The target was an HPt domain-containing protein from Saprospiraceae, possibly one domain of a longer chain. The site was a helical surface where hydrophobic side chains lay among acidic and basic ones, and the binder was an antibody Fv.

Target sequence: MEPSIDLTYIRRMAYMDDLLMVELLQNWVFDVNERIIFMEQAIQNNKSHHFFKIIHEIKTSFLIIGSGHGLKYCEFLMLNLSNGETLTHQDILKLKDIYTEIVQTIAIQKLNLKLI

Starting design: VH: EVQLQESGPSLVKPSQTLSLTCSVTGDSVTSTIWSWIRKFPGNKLEYMGYILSSRRTRYHPSLKSRISITRDTSKNQYYLQLNSVTTEDTATYYCAREYLEYWGQGTSVTVSS VL: DIVLTQSPATLSVTPGDSVSLSCRASQSVVVYLHWYQQKSHESPRLLIKYAKYRDSGIPSRFSGSGSGTDFTLSINSVETEDFGMYFCQQSFTRHLTFGGGTKLEIK

Predicted complex (target, then binder):
């Protein structure tokens, strides 16, 4: 399995401190979940003017966690929006799958940090 | 070894402010997330809120208008204030670190006239 | 807020029995589900973190399983010191919540 995330940036933000690392990872999980919920609401309510901004914020979150897969998928969606396409429920489902894999990996990383 | 100890009054009158202190040894109150939890009669647990290493706070929505969590780094303590208490605030109050892996012993608080 | 529903509310057993306690989440918490034990007049004690990982010092007769919305705590061959309350707790959303608990009592 290829690595799903690269924690180099977050470790630097945490000054290599394991407890702060755990806090930053936990906040990442909370923040991205809330952004995905907001995106779902925007699609459900047909608020297409919000789509590009929301995807850009989620893309930034994938950069922070070092997810190349998430980054590329957000870039794909942003290109489609620039070409006049819209966001669909299926697009959200795929984004959720990428997110779910990452948060499972984060759980393992938090366990390893606390065992030391 | 991380140790937490709650202190404060065991009896508070309705409409007053409940103030509790958590004293921390073996770790710094600035190092991570520090929480307050309470257990009601009948064994129901409620997560009240927490203070982050950045000093930002997060509170349970039902308590947001009445709760304040603060800290004092020089004393290595953090605090709970709950305003305008009623008999429904009678509970055992716990302080805890992070994901609740370290808990204090708990302090019983009764709200009664 | 994510509601955690624990069942059964009370479980009466004889030492040596094996039991399973259920925790169901109102929406997925992925694997961010933790189990606590609380005996009378004691603070809660973390047993299982992230659905299946025992905390340090927890006996191997305790095990956890599940993901998403359905989680189980299993106790293989209950011992007399195991009687008490068991709570699940989720940490997937910013507003952390506990289940209502299962009381494990002697038959």

All structures and binding effects here were computed rather than measured, so they may be mistaken. Numbering runs sequentially along each chain. Binder residues are labelled heavy or light, and the others belong to the target.

The first step was heavy E101D in CDR-H3, where the glutamate formed a salt bridge with the target's Lys114. With this replacement, the binder's predicted hold loosened. The aspartate made no steady contact, although light Leu46 picked up Ile116. Aspartate has the same charge but is one methylene shorter, so reach was probably the problem. The starting design remained the current lead.

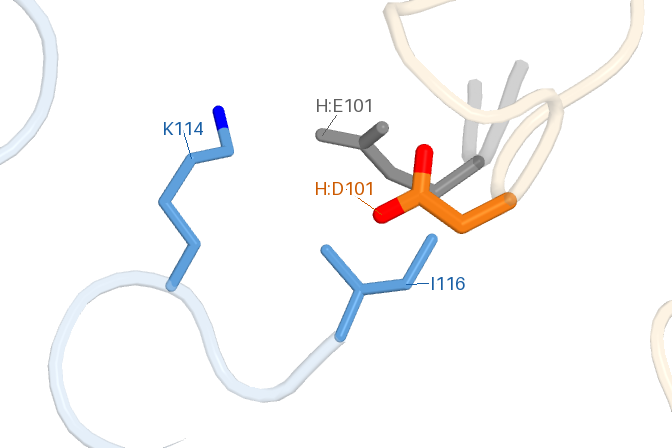
Heavy E101D near Lys114 and Ile116, with the old side chain in gray, the new one in orange and target residues in blue. The close-ups each come from a single predicted structure, whose polar contacts are dashed; the description keeps to bonds found in a majority of the models.

Light Y50D replaced a CDR-L2 tyrosine that lay against Ala107 and Leu111 and hydrogen-bonded to Lys110. The modelled complex seemed far more loosely bound. No reliable pose emerged, but trading a broad ring for a small charged group plausibly cost hydrophobic packing.

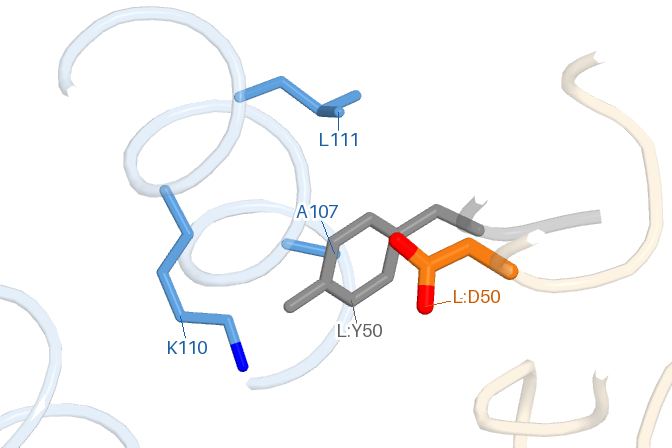
Light Y50D beside the target's Ala107, Lys110 and Leu111.

The next step paired heavy D27W in CDR-H1 with light Y32H in CDR-L1. The aspartate had no steady contact, while the tyrosine touched Val103 and Ala107 and hydrogen-bonded to the Val103 backbone. The pair underperformed the current lead in prediction. The tryptophan reached Leu19 and Ile116, but the histidine kept only the packing against Val103. That loss may have outweighed the gain, though neither replacement was tested alone.

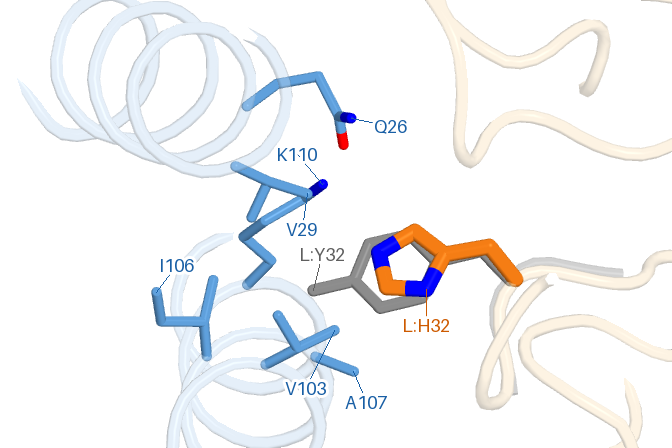
Light Y32H among target residues including Val29, Val103 and Ala107.

Light F92I changed a CDR-L3 phenylalanine that rested against the target's Val29, Asn33 and Tyr99. Introducing it gave tighter predicted binding, and the variant became the current lead. Isoleucine kept the contacts with target Val29 and Tyr99. Light Tyr32 gained Val29 and light Ser91 made a backbone hydrogen bond to Gln26, while heavy Tyr99 lost its hydrogen bond to Gln26 and its packing against Lys110. A smaller hydrophobic side chain may have let the light-chain loops settle more snugly.

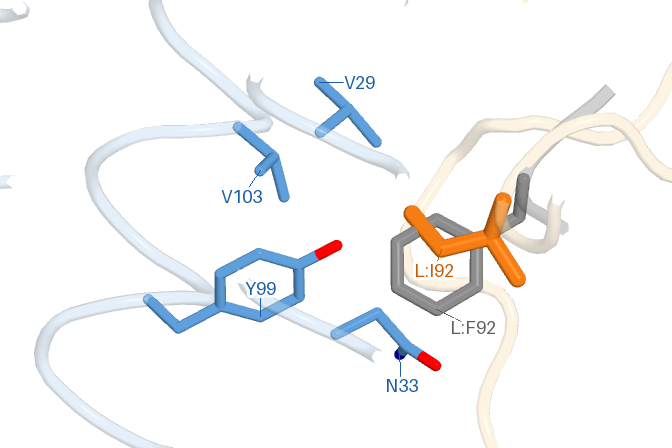
Light F92I with the target's Val29, Asn33, Tyr99 and Val103.

Heavy L100G in CDR-H3 came with light Y53H in CDR-L2. The leucine had no steady partner on the target, and the tyrosine touched Ile108 and Leu111. Predicted binding was better than that of the current lead, so both replacements were carried forward with light F92I. The glycine made no steady contact, the histidine kept only Leu111, and heavy Ser53 recovered a backbone hydrogen bond to Glu23. These contacts did not clearly explain the gain or show which replacement produced it.

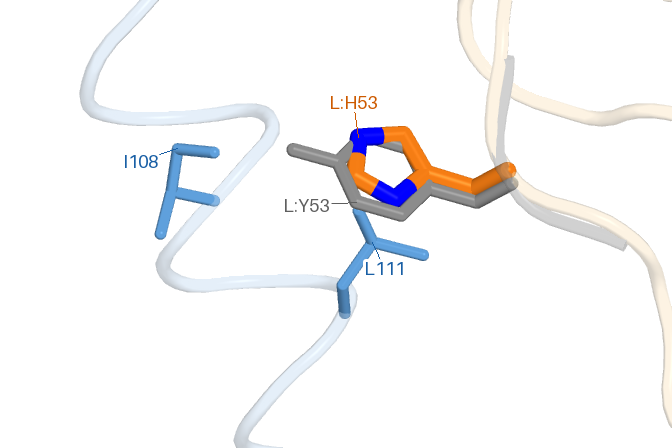
Light Y53H next to the target's Ile108 and Leu111.

Heavy Y50F in CDR-H2 was then combined with light I92E. The tyrosine only grazed Phe30, while the isoleucine sat against target Val29 and Tyr99. The computed hold loosened sharply, and the binder could not be placed with confidence. A charge in that hydrophobic spot was a likely cause, although the lost tyrosine hydroxyl could have contributed.

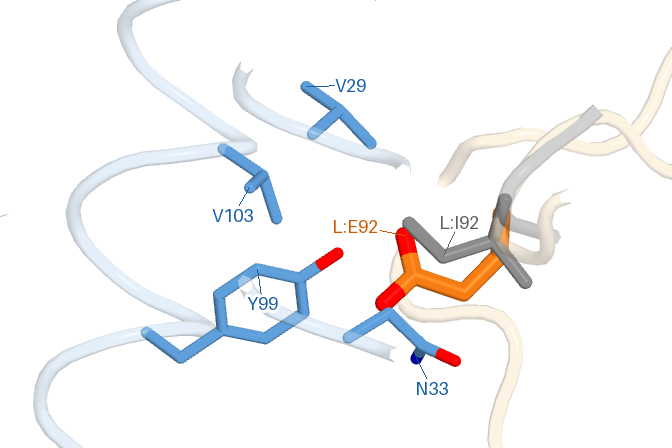
Light I92E laid onto the earlier design's pose, with the target's Val29, Asn33, Tyr99 and Val103.

Heavy S31R and light V30N altered the first CDR of each chain. The serine brushed Leu19, and the valine nestled against Thr100, Val103 and Gln104. The modelled complex seemed more loosely bound. The arginine leaned on Leu19, while the asparagine kept Val103, lost Gln104 and hydrogen-bonded to the Thr100 backbone.

Contacts also shifted at Lys114, which in the current lead formed salt bridges with heavy Glu98 and heavy Glu101 and lay near the like-charged heavy Arg97. All of these interactions disappeared. Losing the bridges may have cost more than the new contacts and the relief from repulsion returned.

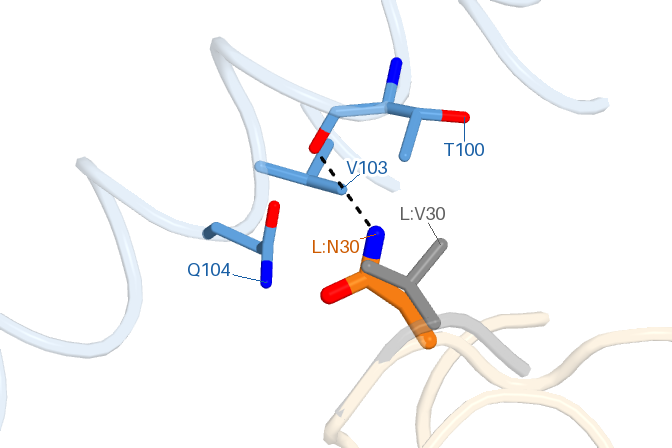
Light V30N with the target's Thr100, Val103 and Gln104.

The following step joined heavy Y99I in CDR-H3 with light H53L. The tyrosine now lay against Gln26 and Phe30, and the histidine against Leu111. In prediction, the pair fell far short of the current lead. The leucine kept Leu111, but the new isoleucine touched Ile116 in place of the tyrosine's partners, and light Ile92 lost Val29. This pointed toward the missing tyrosine ring without isolating it as the cause.

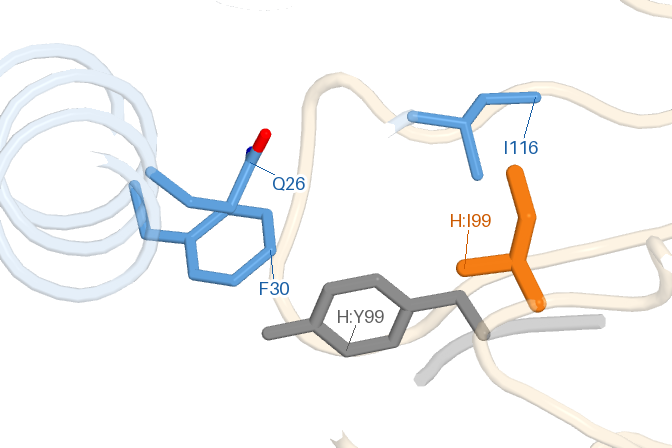
Heavy Y99I with the target's Gln26, Phe30 and Ile116.

Heavy Y99F and light V30M changed that same tyrosine and the valine facing Thr100, Val103 and Gln104. Introducing them gave much looser predicted binding. With no trustworthy pose, the cause stayed open: it could have been the missing hydroxyl, crowding by the longer methionine, or both.

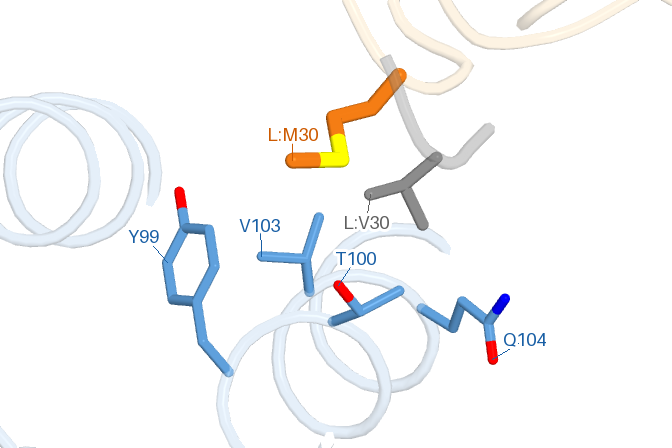
Light V30M near the target's Tyr99, Thr100, Val103 and Gln104.

Heavy S53Q in CDR-H2 was paired with light R94Y in CDR-L3. The serine hydrogen-bonded to Glu23, while the arginine lay against Phe30 and formed salt bridges with Asp31 and Glu34. Computed binding was far worse than that of the current lead. The glutamine touched Leu20 and Glu23 and kept the backbone hydrogen bond. The tyrosine touched Phe30 and hydrogen-bonded to Glu34, but the arginine's salt bridges were gone, as were those to Lys114. A neutral ring was probably a poor substitute for a positive charge beside those acids.

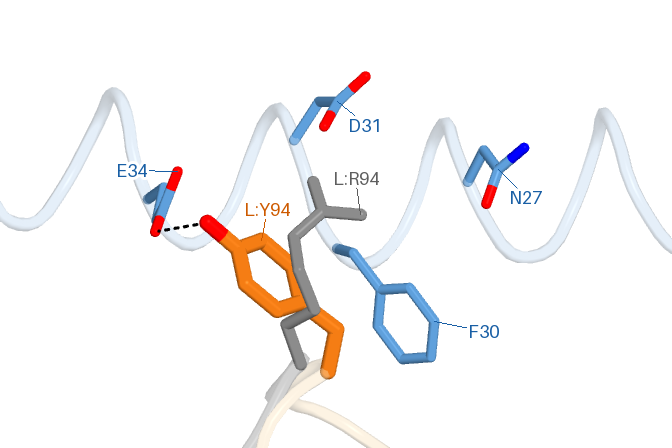
Light R94Y facing the target's Asn27, Phe30, Asp31 and Glu34.

Heavy I33V trimmed a CDR-H1 side chain that touched Glu23. With valine swapped in, the design was predicted to bind much like the current lead, which stayed in place. Valine still reached Glu23, suggesting that the extra carbon added little.

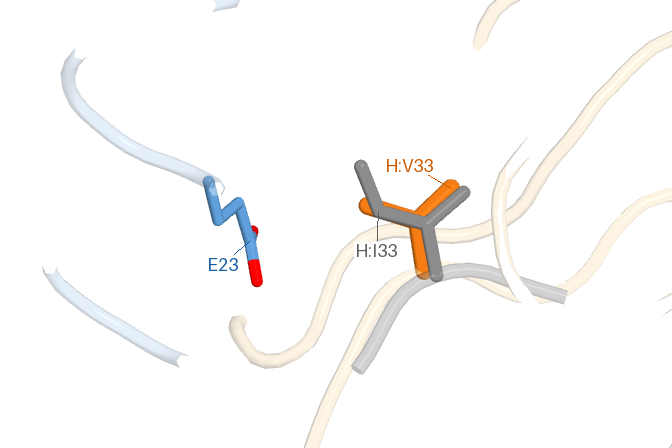
Heavy I33V beside the target's Glu23.

Light Y32F removed the hydroxyl from a tyrosine that by now touched Val29, Val103 and Ala107 and hydrogen-bonded to the backbones of Val103 and Ala107. The predicted hold was essentially unchanged, and the replacement was not kept. Phenylalanine lost the hydrogen bonds but preserved the packing. The ring therefore seemed to matter most, consistent with the reduced contact made earlier by the smaller, more polar histidine.

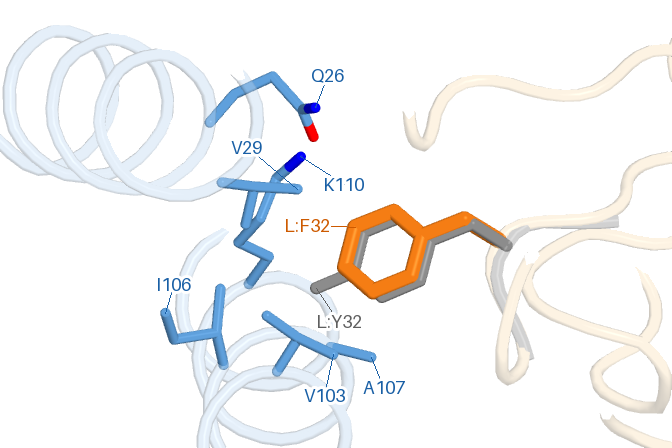
Light Y32F among target residues including Val29, Val103 and Ala107.

Light Y50S replaced the tyrosine that covered Ala107, Lys110 and Leu111 and hydrogen-bonded to Lys110. The modelled complex seemed far more loosely bound. Serine reached only Leu111, and the heavy chain's salt bridges to Lys114 were lost. Since neutral serine and charged aspartate both fared badly here, the missing tyrosine side chain was the likely common cause.

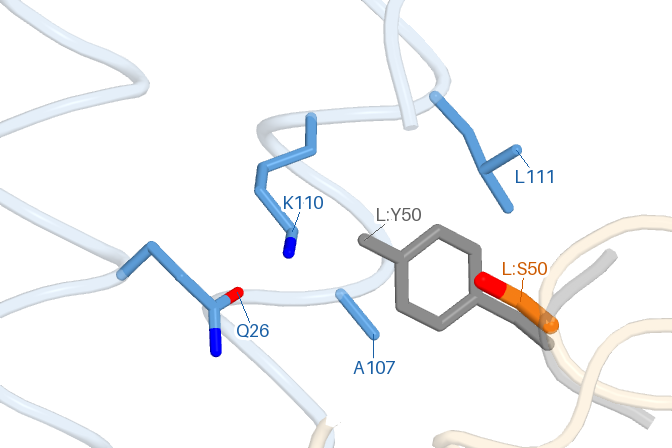
Light Y50S with the target's Gln26, Ala107, Lys110 and Leu111.

Light S91T added a methyl group to a CDR-L3 residue with a backbone hydrogen bond to Gln26. The variant roughly matched the current lead in prediction and was set aside. The bond persisted, presumably because it depended little on the side chain.

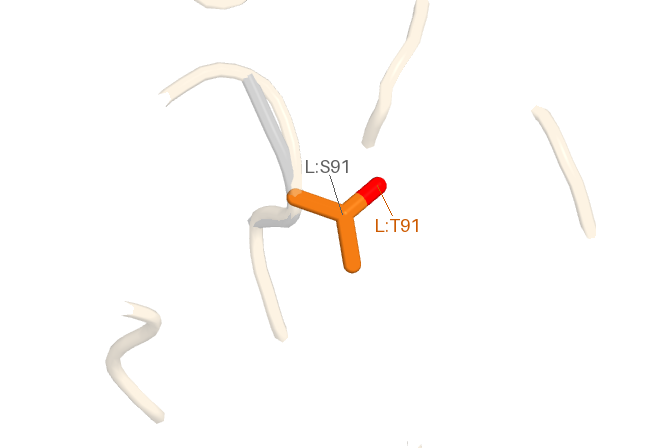
Light S91T, with no target residue near enough to be drawn.

Heavy Y50A and light L96Y, the latter in CDR-L3, changed residues that both skimmed Phe30. Introducing them gave looser predicted binding. The alanine made no steady contact, while the new tyrosine settled against Phe30. Heavy Tyr99 exchanged Gln26 and Phe30 for Val22, and heavy Glu98 lost its bridge to Lys114. Either the added ring or the space left by the removed one may have disturbed CDR-H3.

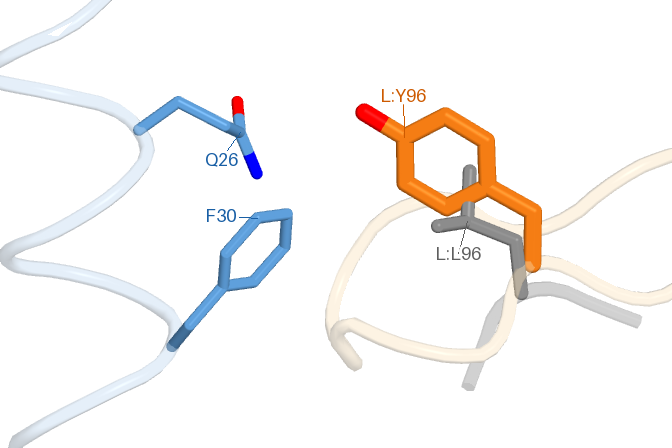
Light L96Y near the target's Gln26 and Phe30.

Light I92D changed only the isoleucine resting on target Val29 and Tyr99. Computed binding was far worse than that of the current lead, and no dependable pose was found. This echoed the step containing glutamate here and suggested that an acid was damaging by itself, probably because stripping water from a charge is costly against a hydrophobic surface.

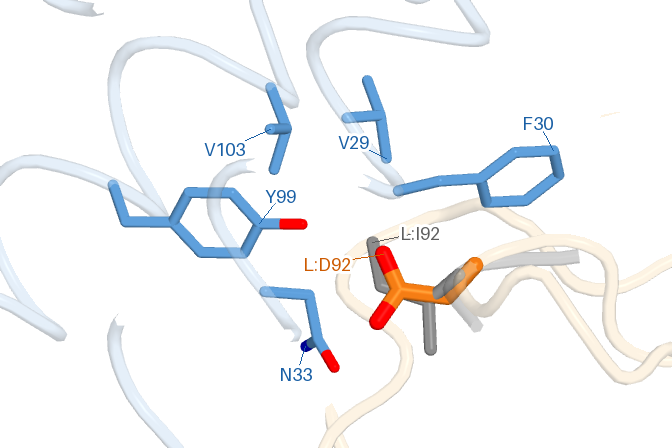
Light I92D laid onto the earlier design's pose, near target residues including Val29, Asn33 and Tyr99.

Light R94W replaced the arginine that touched Phe30 and paired with Asp31 and Glu34. With tryptophan swapped in, the design ended up a much weaker predicted binder. The ring lay against Asn27 and Phe30, but the salt bridges vanished both here and at Lys114. As with tyrosine, aromatic packing apparently could not make up for the lost charge pairing.

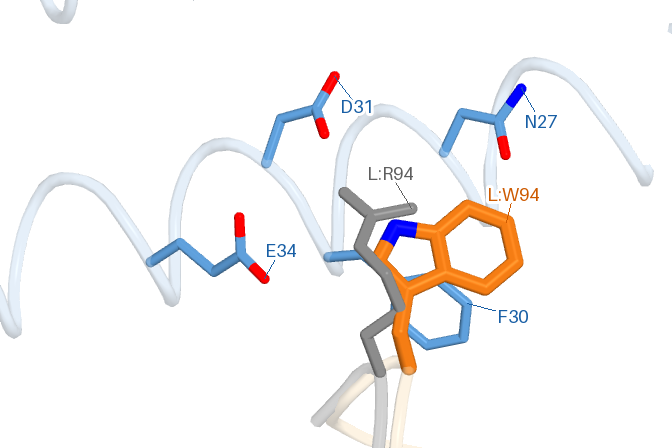
Light R94W facing the target's Asn27, Phe30, Asp31 and Glu34.

Heavy L52R changed a CDR-H2 leucine that leaned on Glu23. The predicted hold stayed about the same, and the current lead was retained. Arginine formed a salt bridge with Glu23 and both touched and hydrogen-bonded to Asn27. The cost of desolvating and ordering a long, flexible side chain may have cancelled those gains.

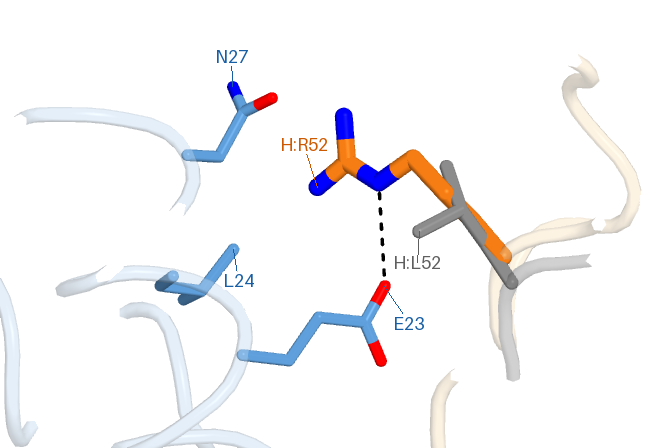
Heavy L52R with the target's Glu23, Leu24 and Asn27.

The best design overall carried light F92I, heavy L100G and light Y53H. It was predicted to bind far better than the starting design, with a confidently modelled interface.

Final design: VH: EVQLQESGPSLVKPSQTLSLTCSVTGDSVTSTIWSWIRKFPGNKLEYMGYILSSRRTRYHPSLKSRISITRDTSKNQYYLQLNSVTTEDTATYYCAREYGEYWGQGTSVTVSS VL: DIVLTQSPATLSVTPGDSVSLSCRASQSVVVYLHWYQQKSHESPRLLIKYAKHRDSGIPSRFSGSGSGTDFTLSINSVETEDFGMYFCQQSITRHLTFGGGTKLEIK

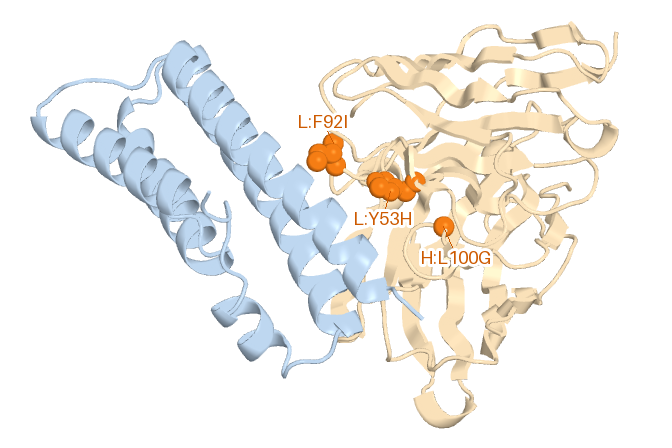
The whole final complex, with the target in pale blue, the binder in pale orange and side chains that differ from the start as orange spheres.

Against this target, the predictions favored close hydrophobic packing supported by matched charges. Light position 92 did best with isoleucine against target Val29 and Tyr99. Light position 50 favored tyrosine over Ala107, Lys110 and Leu111, while light position 32 accepted either tyrosine or phenylalanine. The preferred charges were light Arg94, facing Asp31 and Glu34, and heavy Glu101, long enough to join heavy Glu98 at Lys114. Paired replacements gave less direct support for keeping heavy Tyr99 and light Val30, and for adopting heavy Gly100 together with light His53.

The predictions disfavored acids at light 92, small polar residues at light 50, aromatics at light 94 and a shorter acid at heavy 101. They tolerated valine at heavy 33, arginine at heavy 52 and threonine at light 91. Extra contacts alone did not ensure better predicted binding, and every variant that lost a salt bridge to Lys114 fared worse.